The target is a thioesterase from Prosthecochloris: MSSVADIPINKHLGITYREGTQSLHLPDDCRIRNYFGGVSFCAQFTLAEAASAQYLFDRLGMDLETDIPTLRNAVTKFHKPTEGESVAKLISLEHLFGEFQRILDDRRKIVTTAHVVVVSEAGVKALEAEFTWLVLRKENL

The starting binder is an antibody Fv: VH: QVKLVESGGGVVQPGRSLRLSCEASGFTFRSGLMHWVRQAPGKGLEWVAVIRLPRGKKYYADSVKGRFTISRDNSKNTVFMQMDSLRAEDTAVYYCHRVDYDGGKLFDYWGQGTLVTVSS VL: DIQMTQSPSTLSASVGDRVTITCRASQSVFKGLAWYQQKAGKAPKLLIYKASILESGVPSRFSGSGSETDFTLTISSLQPDDVATYYCQQQFSPSGTFGQGTKVEIK

The predicted pose of the binder on its target:
């Protein structure tokens, strides 16, 4: 698995990962539209959650061979309905790579928050979310 | 108190290999990061590789991926870099660089460097 | 890899001048930026980390500011001991890439 886009639910929604920008994208597909013709907030929330996890891998060095991530909390604000492709962008991460790795090494667990935004191609903010992850170091490591 | 000492540098022909060592003392080899950073003569600093001192992932600069391998031996408090298929552009002073965030404070140490010269 | 671009490449100023060096990241590194000083023939020395936190023993004339993609190192009153090459490094992600360096000289 090269990215969270390979996870079955994310693949089902058509979420793709672009290595050049390290970003996740959600196409505007009729199957994910709400009954008013806009992109469903549920699909965009799924994009945001996927992106928060991807940033743990890309920026913090989380590794499924050694680490177990568990989502503990999400706080979401929904803004405007949007159309067209959606992209998730990172607003902030609570920890630097070295901090994350040191805490995980020492305490074998860390709680960390990623703040993400989902925007349309036109730059309209669809939603903003903070995802709080618990990451555990596997027992026999 | 903390001391990093690089060794293994020398003069080699292109296509050959060298193994660098960085021996550490004055801290527990259980946590934090060890980097290799190089500096070509008269040039700037270039990050090369990093390893987590516990068991963990290794990362490499694109310019050395597939040719260089970082590793460690915790019983000897030593980090290594195996450098294969060396090229003239790999000529540099190689530093080991410890980066350790503890309680929000950065502990940052450098070795003295070891010279690698790749020439015909 | 995240690319770090420093400017200027070389800076010449008089003792007592205010000196400013900038560093731009190709993508956001938030506050994960460190500044190093390197004197000829020596290993680099940490000045500032997390964009603005001054390392112990570093003179208070050094300061850092910025976040995300744009960062500044400032020397409020340049001293002869500050003649060196200065590097930014991003420490946000695993690849700890450096800027190209800024050589500071005295006129």
């Amino acid at each position: 698995m090269s990215s969270v886009a390979d996870i079955p639910i994310n693949k089902h929604l058509g979420i793709t990962y672009r290595e050049g920008t390290q970003s996740l994208h959600l196409p505007d597909d009729c199957r994910i539209r709400n009954y008013f013709g806009g992109v469903s907030f549920c699909a965009q929330f799924t994009l945001a959650e996927a992106a928060s996890a991807q940033y743990l891998f890309d920026r913090l060095g989380m590794d499924l061979e050694t680490d177990i991530p568990t989502l503990r909390n999400a706080v979401t604000k929904f803004h405007k309905p949007t159309e067209g492709e959606s992209v998730a962008k990172l607003i902030s991460l609570e920890h630097l790579f070295g901090e994350f790795q040191r805490i995980l090494d020492d305490r074998r667990k860390i709680v960390t928050t990623a703040h993400v935004v989902v925007v349309s191609e036109a730059g309209v903010k669809a939603l903003e979310a903070e995802f709080t992850w618990l990451v555990l170091r596997k027992e026999n490591l | 108190q903390v001391k990093l000492v690089e060794s293994g540098g020398g003069v080699v022909q292109p296509g050959r290999s060298l193994r660098l060592s960085c021996e550490a003392s004055g801290f527990t080899f259980r946590s934090g990061l060890m980097h290799w950073v190089r500096q070509a003569p008269g040039k700037g600093l270039e990050w090369v590789a990093v390893i987590r001192l516990p068991r963990g992932k290794k990362y490499y600069a694109d310019s050395v991926k597939g040719r260089f391998t970082i590793s460690r031996d915790n019983s000897k408090n030593t980090v290594f870099m195996q450098m294969d298929s060396l090229r003239a552009e790999d000529t540099a002073v190689y530093y080991c660089h410890r980066v350790d965030y503890d309680g929000g404070k950065l502990f940052d140490y450098w070795g003295q460097g070891t010279l690698v010269t790749v020439s015909s | 890899d995240i690319q770090m671009t420093q400017s200027p490449s070389t800076l010449s100023a008089s003792v007592g001048d205010r000196v400013t060096i900038t560093c731009r990241a190709s993508q956001s590194v938030f506050k994960g930026l460190a500044w190093y000083q390197q004197k000829a023939g020596k290993a680099p020395k940490l000045l500032i980390y997390k964009a603005s936190i001054l390392e112990s023993g570093v003179p208070s004339r050094f300061s850092g500011s910025g976040s995300e993609t744009d960062f500044t190192l400032t020397i409020s009153s340049l001293q002869p001991d500050d003649v060196a090459t200065y590097y930014c490094q991003q420490q946000f992600s695993p690849s700890g890439t450096f800027g190209q360096g800024t050589k500071v000289e005295i006129k």

The site centres on a target helix bearing Phe97, Glu99, Arg102 and Asp105, flanked by the strand from Leu90 to Leu93 and by Arg59 on another helix. Binder residues are marked HC or LC for heavy or light chain, and unmarked residues belong to the target. Numbering is sequential along each chain. All structures and outcomes here come from computational prediction rather than experiment.

## Variant 1: HC Y59F, HC Y101W and LC G32S

Three swaps are made together. Beforehand, HC Tyr59 rests on Phe97, HC Tyr101 lies against Leu96, Gly98 and Glu99, and LC Gly32 grazes Leu96. Relative to the start, the combination is computed to be negative for binding. No reliable pose emerges, and no single swap can be blamed. The start remains the working design, the best so far.

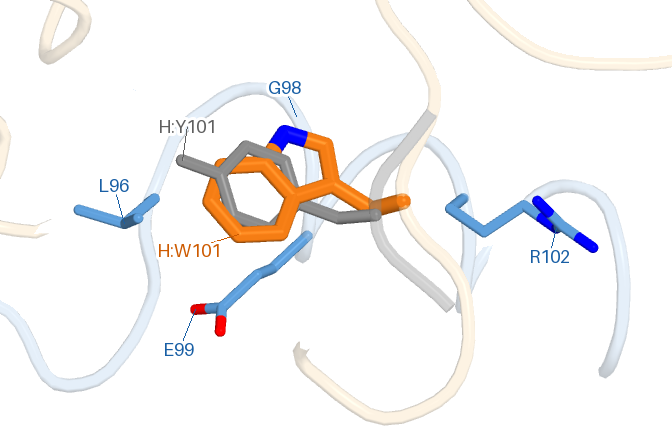
HC Y101W beside Leu96, Gly98, Glu99 and Arg102, with the old side chain gray, the new one orange and target residues blue. In every panel, a dashed line is a polar contact in that particular model; some don't hold up in repeat predictions, and the text doesn't count them.

## Variant 2: HC Y101M

HC Y101M replaces the ring lying against Leu96, Gly98 and Glu99 with a flexible thioether. With this swap, the binder is predicted to bind worse. Its placement becomes uncertain, but methionine plausibly lacks the flat, polar-tipped shape suited to the start of this helix.

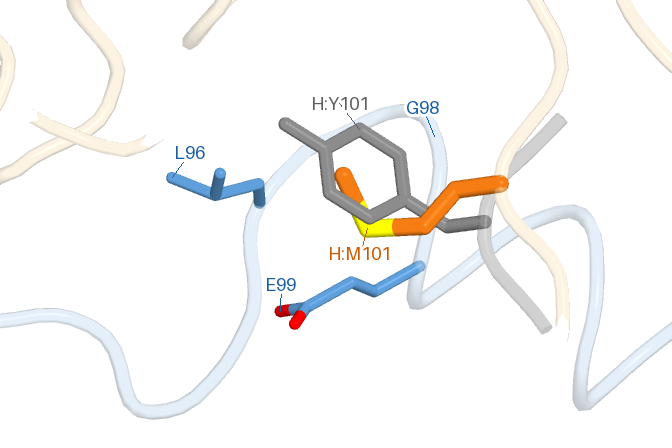
HC Y101M with Leu96, Gly98 and Glu99.

## Variant 3: LC P94K

LC P94K changes a CDR-L3 proline that contacts Arg59 and Phe97. For predicted binding, the swap is beneficial, and it enters the working design. Lysine keeps the Phe97 contact but not the packing against Arg59, while HC Tyr101 loses touch with Gly98. These contacts do not explain the gain, although a positive charge near Asp58 might contribute.

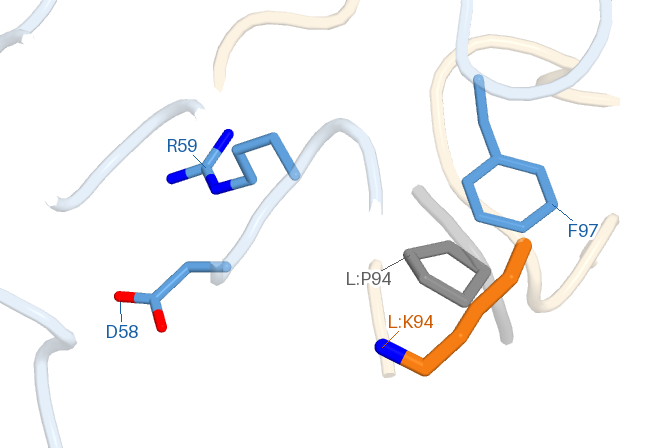
LC P94K with Asp58, Arg59 and Phe97.

## Variant 4: LC K94L

LC K94L puts a branched hydrocarbon in place of the lysine touching Phe97. Predicted affinity worsens sharply, so lysine stays. The complex cannot be modelled reliably, but the result suggests that this position is no simple hydrophobic pocket, despite its aromatic neighbour.

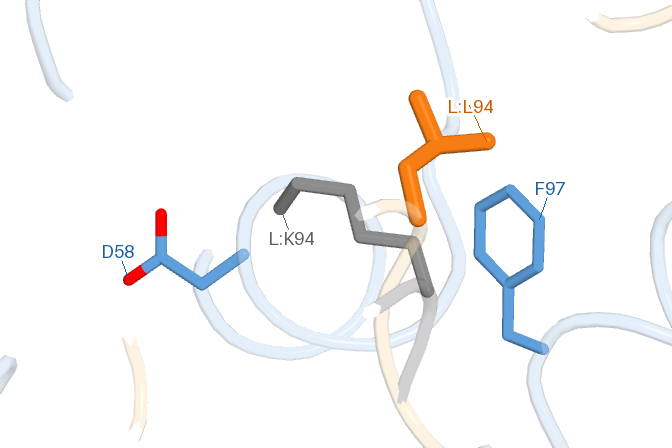
LC K94L with Asp58 and Phe97.

## Variant 5: HC D100Q

HC D100Q neutralises and lengthens a CDR-H3 aspartate that lies against Arg102 and forms a salt bridge with it. If this swap is introduced, binding is expected to weaken. Glutamine still touches Arg102, but the bridge is gone. HC Ser31 trades its Arg102 contact for a hydrogen bond to Asp106, and the HC Tyr101 backbone gains one to Arg102. These bonds apparently cannot replace the charge pair.

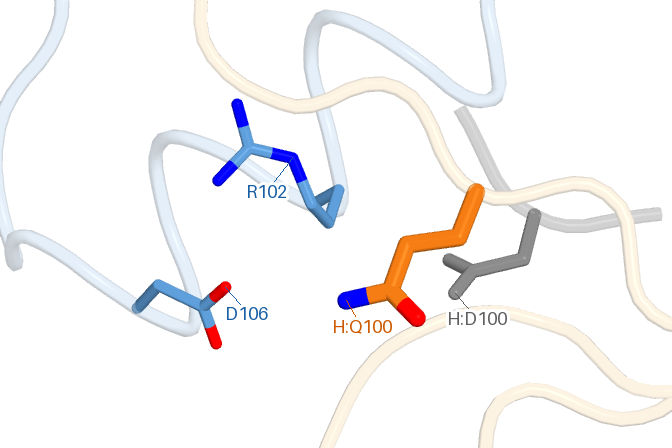
HC D100Q with Arg102 and Asp106.

## Variant 6: HC Y101K

HC Y101K substitutes lysine for the tyrosine that now contacts Leu96 and Glu99. Against the working design, the computed effect on binding is strongly negative, and no dependable pose results. Lysine could in principle pair with Glu99, but, as with methionine, a flexible chain seems a poor substitute for the ring.

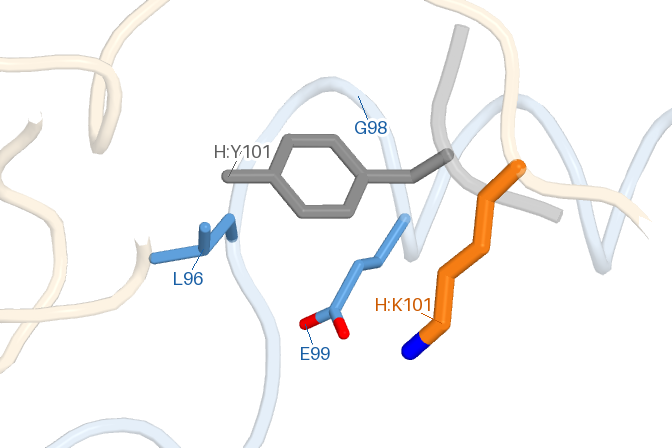
HC Y101K, laid onto the earlier design's pose, with Leu96, Gly98 and Glu99.

## Variant 7: HC L33I

HC L33I moves the branch point of a CDR-H1 side chain resting on Phe97. The resulting binder is predicted to bind less well. Isoleucine still meets Phe97, and HC Tyr101 regains Gly98, so the contacts leave the loss unexplained. Branching nearer the backbone may fit the ring less comfortably.

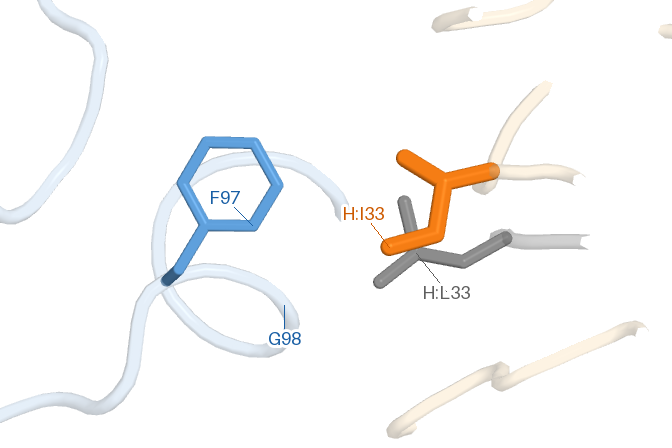
HC L33I with Phe97 and Gly98.

## Variant 8: HC K57R

HC K57R alters a CDR-H2 lysine that forms a salt bridge with Asp63. For modelled binding, the swap is harmful. Arginine keeps the bridge, so charge pairing does not account for the difference. Its broader guanidinium group may be harder to accommodate.

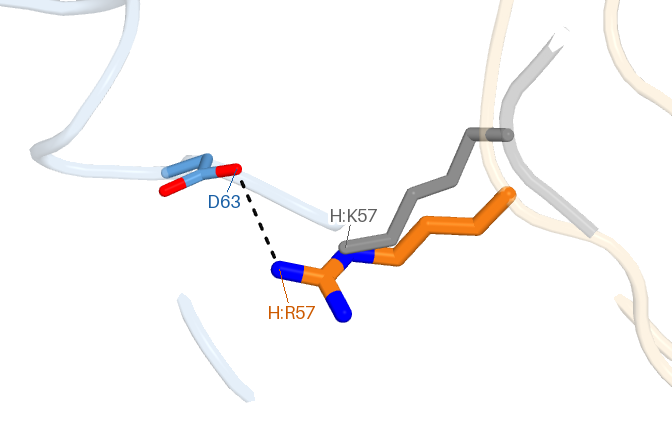
HC K57R with Asp63.

## Variant 9: LC K94H

LC K94H exchanges the lysine against Phe97 for histidine. Predicted affinity is about maintained, and the working design keeps lysine. Histidine also contacts Phe97. Its tolerance, set beside the leucine result, suggests that polar side chains suit this position better than a branched hydrocarbon.

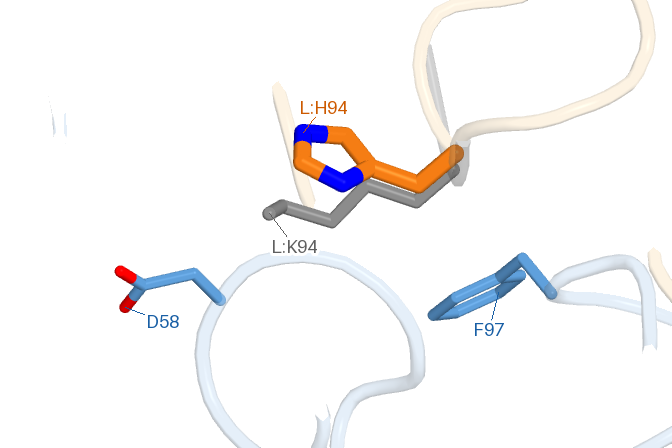
LC K94H with Asp58 and Phe97.

## Variant 10: HC D100L

HC D100L replaces the aspartate paired with Arg102 by a nonpolar residue. With this change, binding is expected to weaken greatly. The binder can no longer be placed with confidence. Aspartate, glutamine and leucine thus fall in an order consistent with Arg102 preferring a negative partner, then a neutral polar one, then a hydrocarbon.

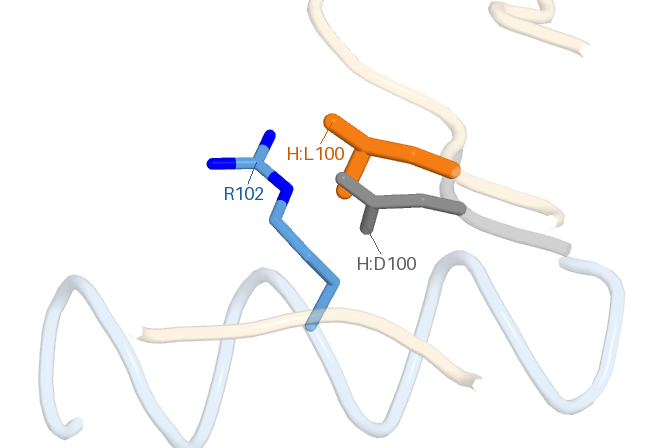
HC D100L with Arg102.

## Variant 11: LC S28E, LC F30Y and LC K94M

These swaps affect LC Ser28, which only brushes Arg59, LC Phe30, which covers Leu90, Ile91 and Ser92, and LC Lys94, which meets Phe97. Together they are computed to be strongly negative for binding, with no trustworthy pose. Methionine may share the difficulty of leucine at LC position 94, but the three effects cannot be separated.

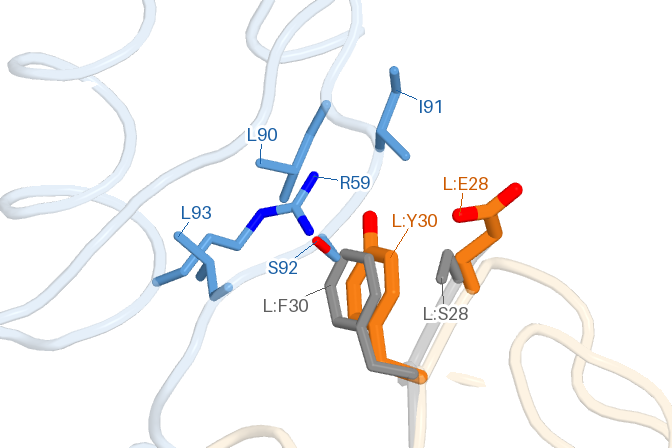
LC F30Y and LC S28E with Arg59 and the strand from Leu90 to Leu93.

## Variant 12: LC F30S

LC F30S removes the CDR-L1 ring covering Leu90, Ile91 and Ser92. With serine here, the binder is predicted to bind far better, and the swap joins LC P94K in the working design.

LC Ser30 touches Ser92 and hydrogen-bonds to the Leu93 backbone. LC Ser28 now contacts Leu90 and hydrogen-bonds to the Ile91 backbone, while the framework residue LC Glu68 reaches Ile91. The smaller side chain probably lets the loop settle against the strand, whose backbone offers polar groups that a phenyl ring cannot satisfy.

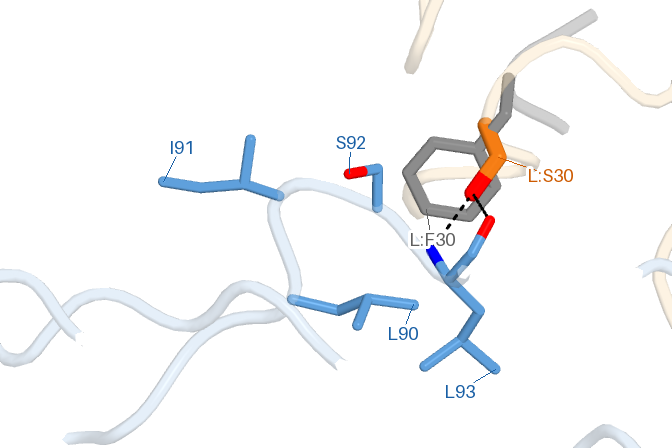
LC F30S with Leu90, Ile91, Ser92 and Leu93.

## Variant 13: HC P54K

HC P54K places a positive charge where a CDR-H2 proline leans on Asp105. For predicted binding, the swap is essentially inconsequential, and proline is retained. Lysine touches Asp105 without forming a salt bridge. Elsewhere, Arg59 loses its contact with LC Ser93 and a backbone hydrogen bond that it makes with LC Lys94 in the working design. Proximity to an opposite charge is apparently not enough.

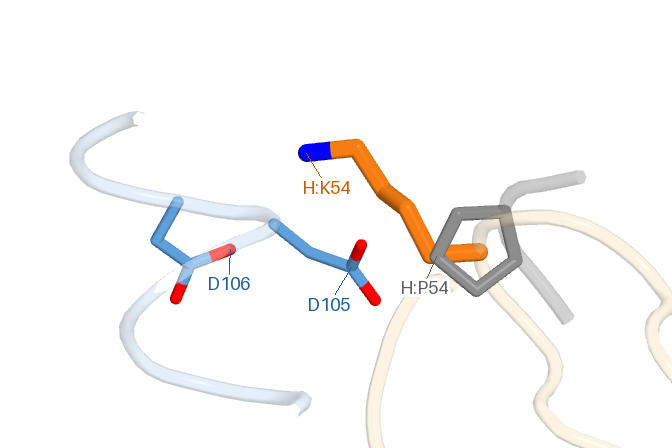
HC P54K with Asp105 and Asp106.

## Variant 14: LC S28Y, LC S30Y and LC S93V

Three serines are enlarged. LC Ser28 and LC Ser30 hydrogen-bond to the strand backbone, and LC Ser93 touches Arg59. Predicted affinity worsens greatly.

LC Tyr28 keeps the Ile91 bond and spreads from Leu90 to Ser92, and LC Val93 still meets Arg59. However, LC Tyr30 only skims Leu93 and Leu96, losing the backbone bond. The LC Glu68 contact with Ile91 and the LC Lys94 bond to Arg59 also disappear. Renewed bulk at LC position 30 is a plausible cause, though this variant does not isolate it.

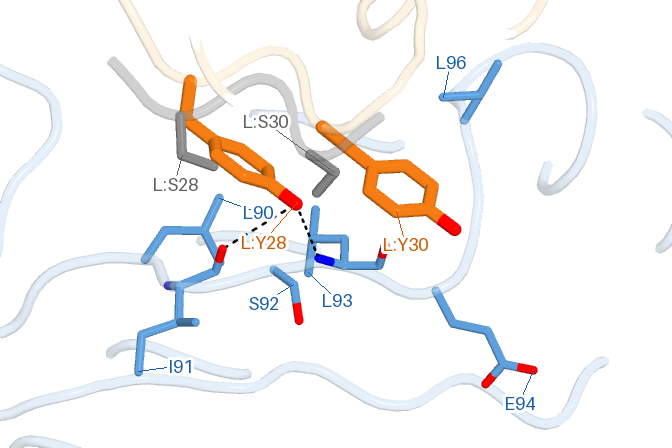
LC S28Y and LC S30Y with Leu90 to Glu94 and Leu96.

## Variant 15: HC S31Q, HC R55Y and LC K94P

Before these swaps, HC Ser31 contacts Arg102, HC Arg55 scarcely reaches Leu141, and LC Lys94 touches Phe97 while sharing a backbone hydrogen bond with Arg59. If all three are introduced, binding is expected to improve, and they are carried forward.

HC Gln31 keeps the Arg102 contact and adds a hydrogen bond to Asp106. HC Tyr55 only grazes Asp105, Arg108 and Arg137. The restored LC Pro94 rests on Arg59 and Phe97 without the backbone bond. LC Ser28 loses Leu90, and LC Lys50 loses Leu96. The longer reach of glutamine may help, but the gain can be assigned only to the set.

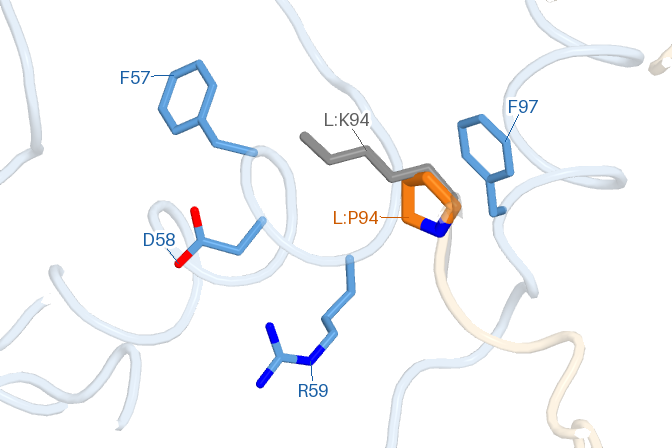
LC K94P with Phe57, Asp58, Arg59 and Phe97.

## The resulting design

Variant 15 is the best overall and is predicted to bind far better than the start. It carries HC S31Q, HC R55Y and LC F30S: VH: QVKLVESGGGVVQPGRSLRLSCEASGFTFRQGLMHWVRQAPGKGLEWVAVIRLPYGKKYYADSVKGRFTISRDNSKNTVFMQMDSLRAEDTAVYYCHRVDYDGGKLFDYWGQGTLVTVSS VL: DIQMTQSPSTLSASVGDRVTITCRASQSVSKGLAWYQQKAGKAPKLLIYKASILESGVPSRFSGSGSETDFTLTISSLQPDDVATYYCQQQFSPSGTFGQGTKVEIK

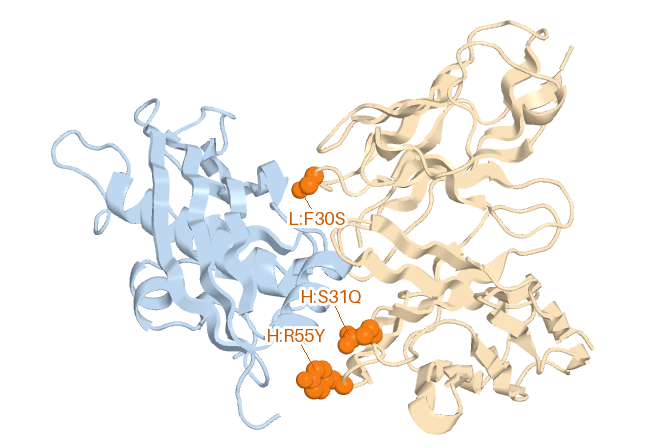
The final complex, with the target pale blue, the binder pale orange and side chains that differ from the start as orange spheres.

The predictions favour a hydrophobic surround for Phe97, built from HC Leu33, HC Tyr59 and LC Pro94, with LC Phe92 bonding to its backbone. Along the helix they favour tyrosine at HC position 101 and complementary charges: HC Asp100 and HC Asp102 for Arg102, HC Arg52 for Asp105, and LC Lys50 for Glu99. Of these charges, only HC Asp100 is tested directly. At the strand they favour a small hydrogen-bonding residue at LC position 30, which appears to let LC Ser28 engage as well. LC position 94 accepts proline, lysine or histidine, with lysine ahead of proline when compared alone.

The same predictions argue against neutralising HC Asp100, replacing HC Tyr101 with a flexible chain, placing leucine at LC position 94 or keeping an aromatic ring at LC position 30. Even conservative swaps of HC Leu33 and HC Lys57 are disfavoured, so preserving a contact does not guarantee preserving predicted affinity.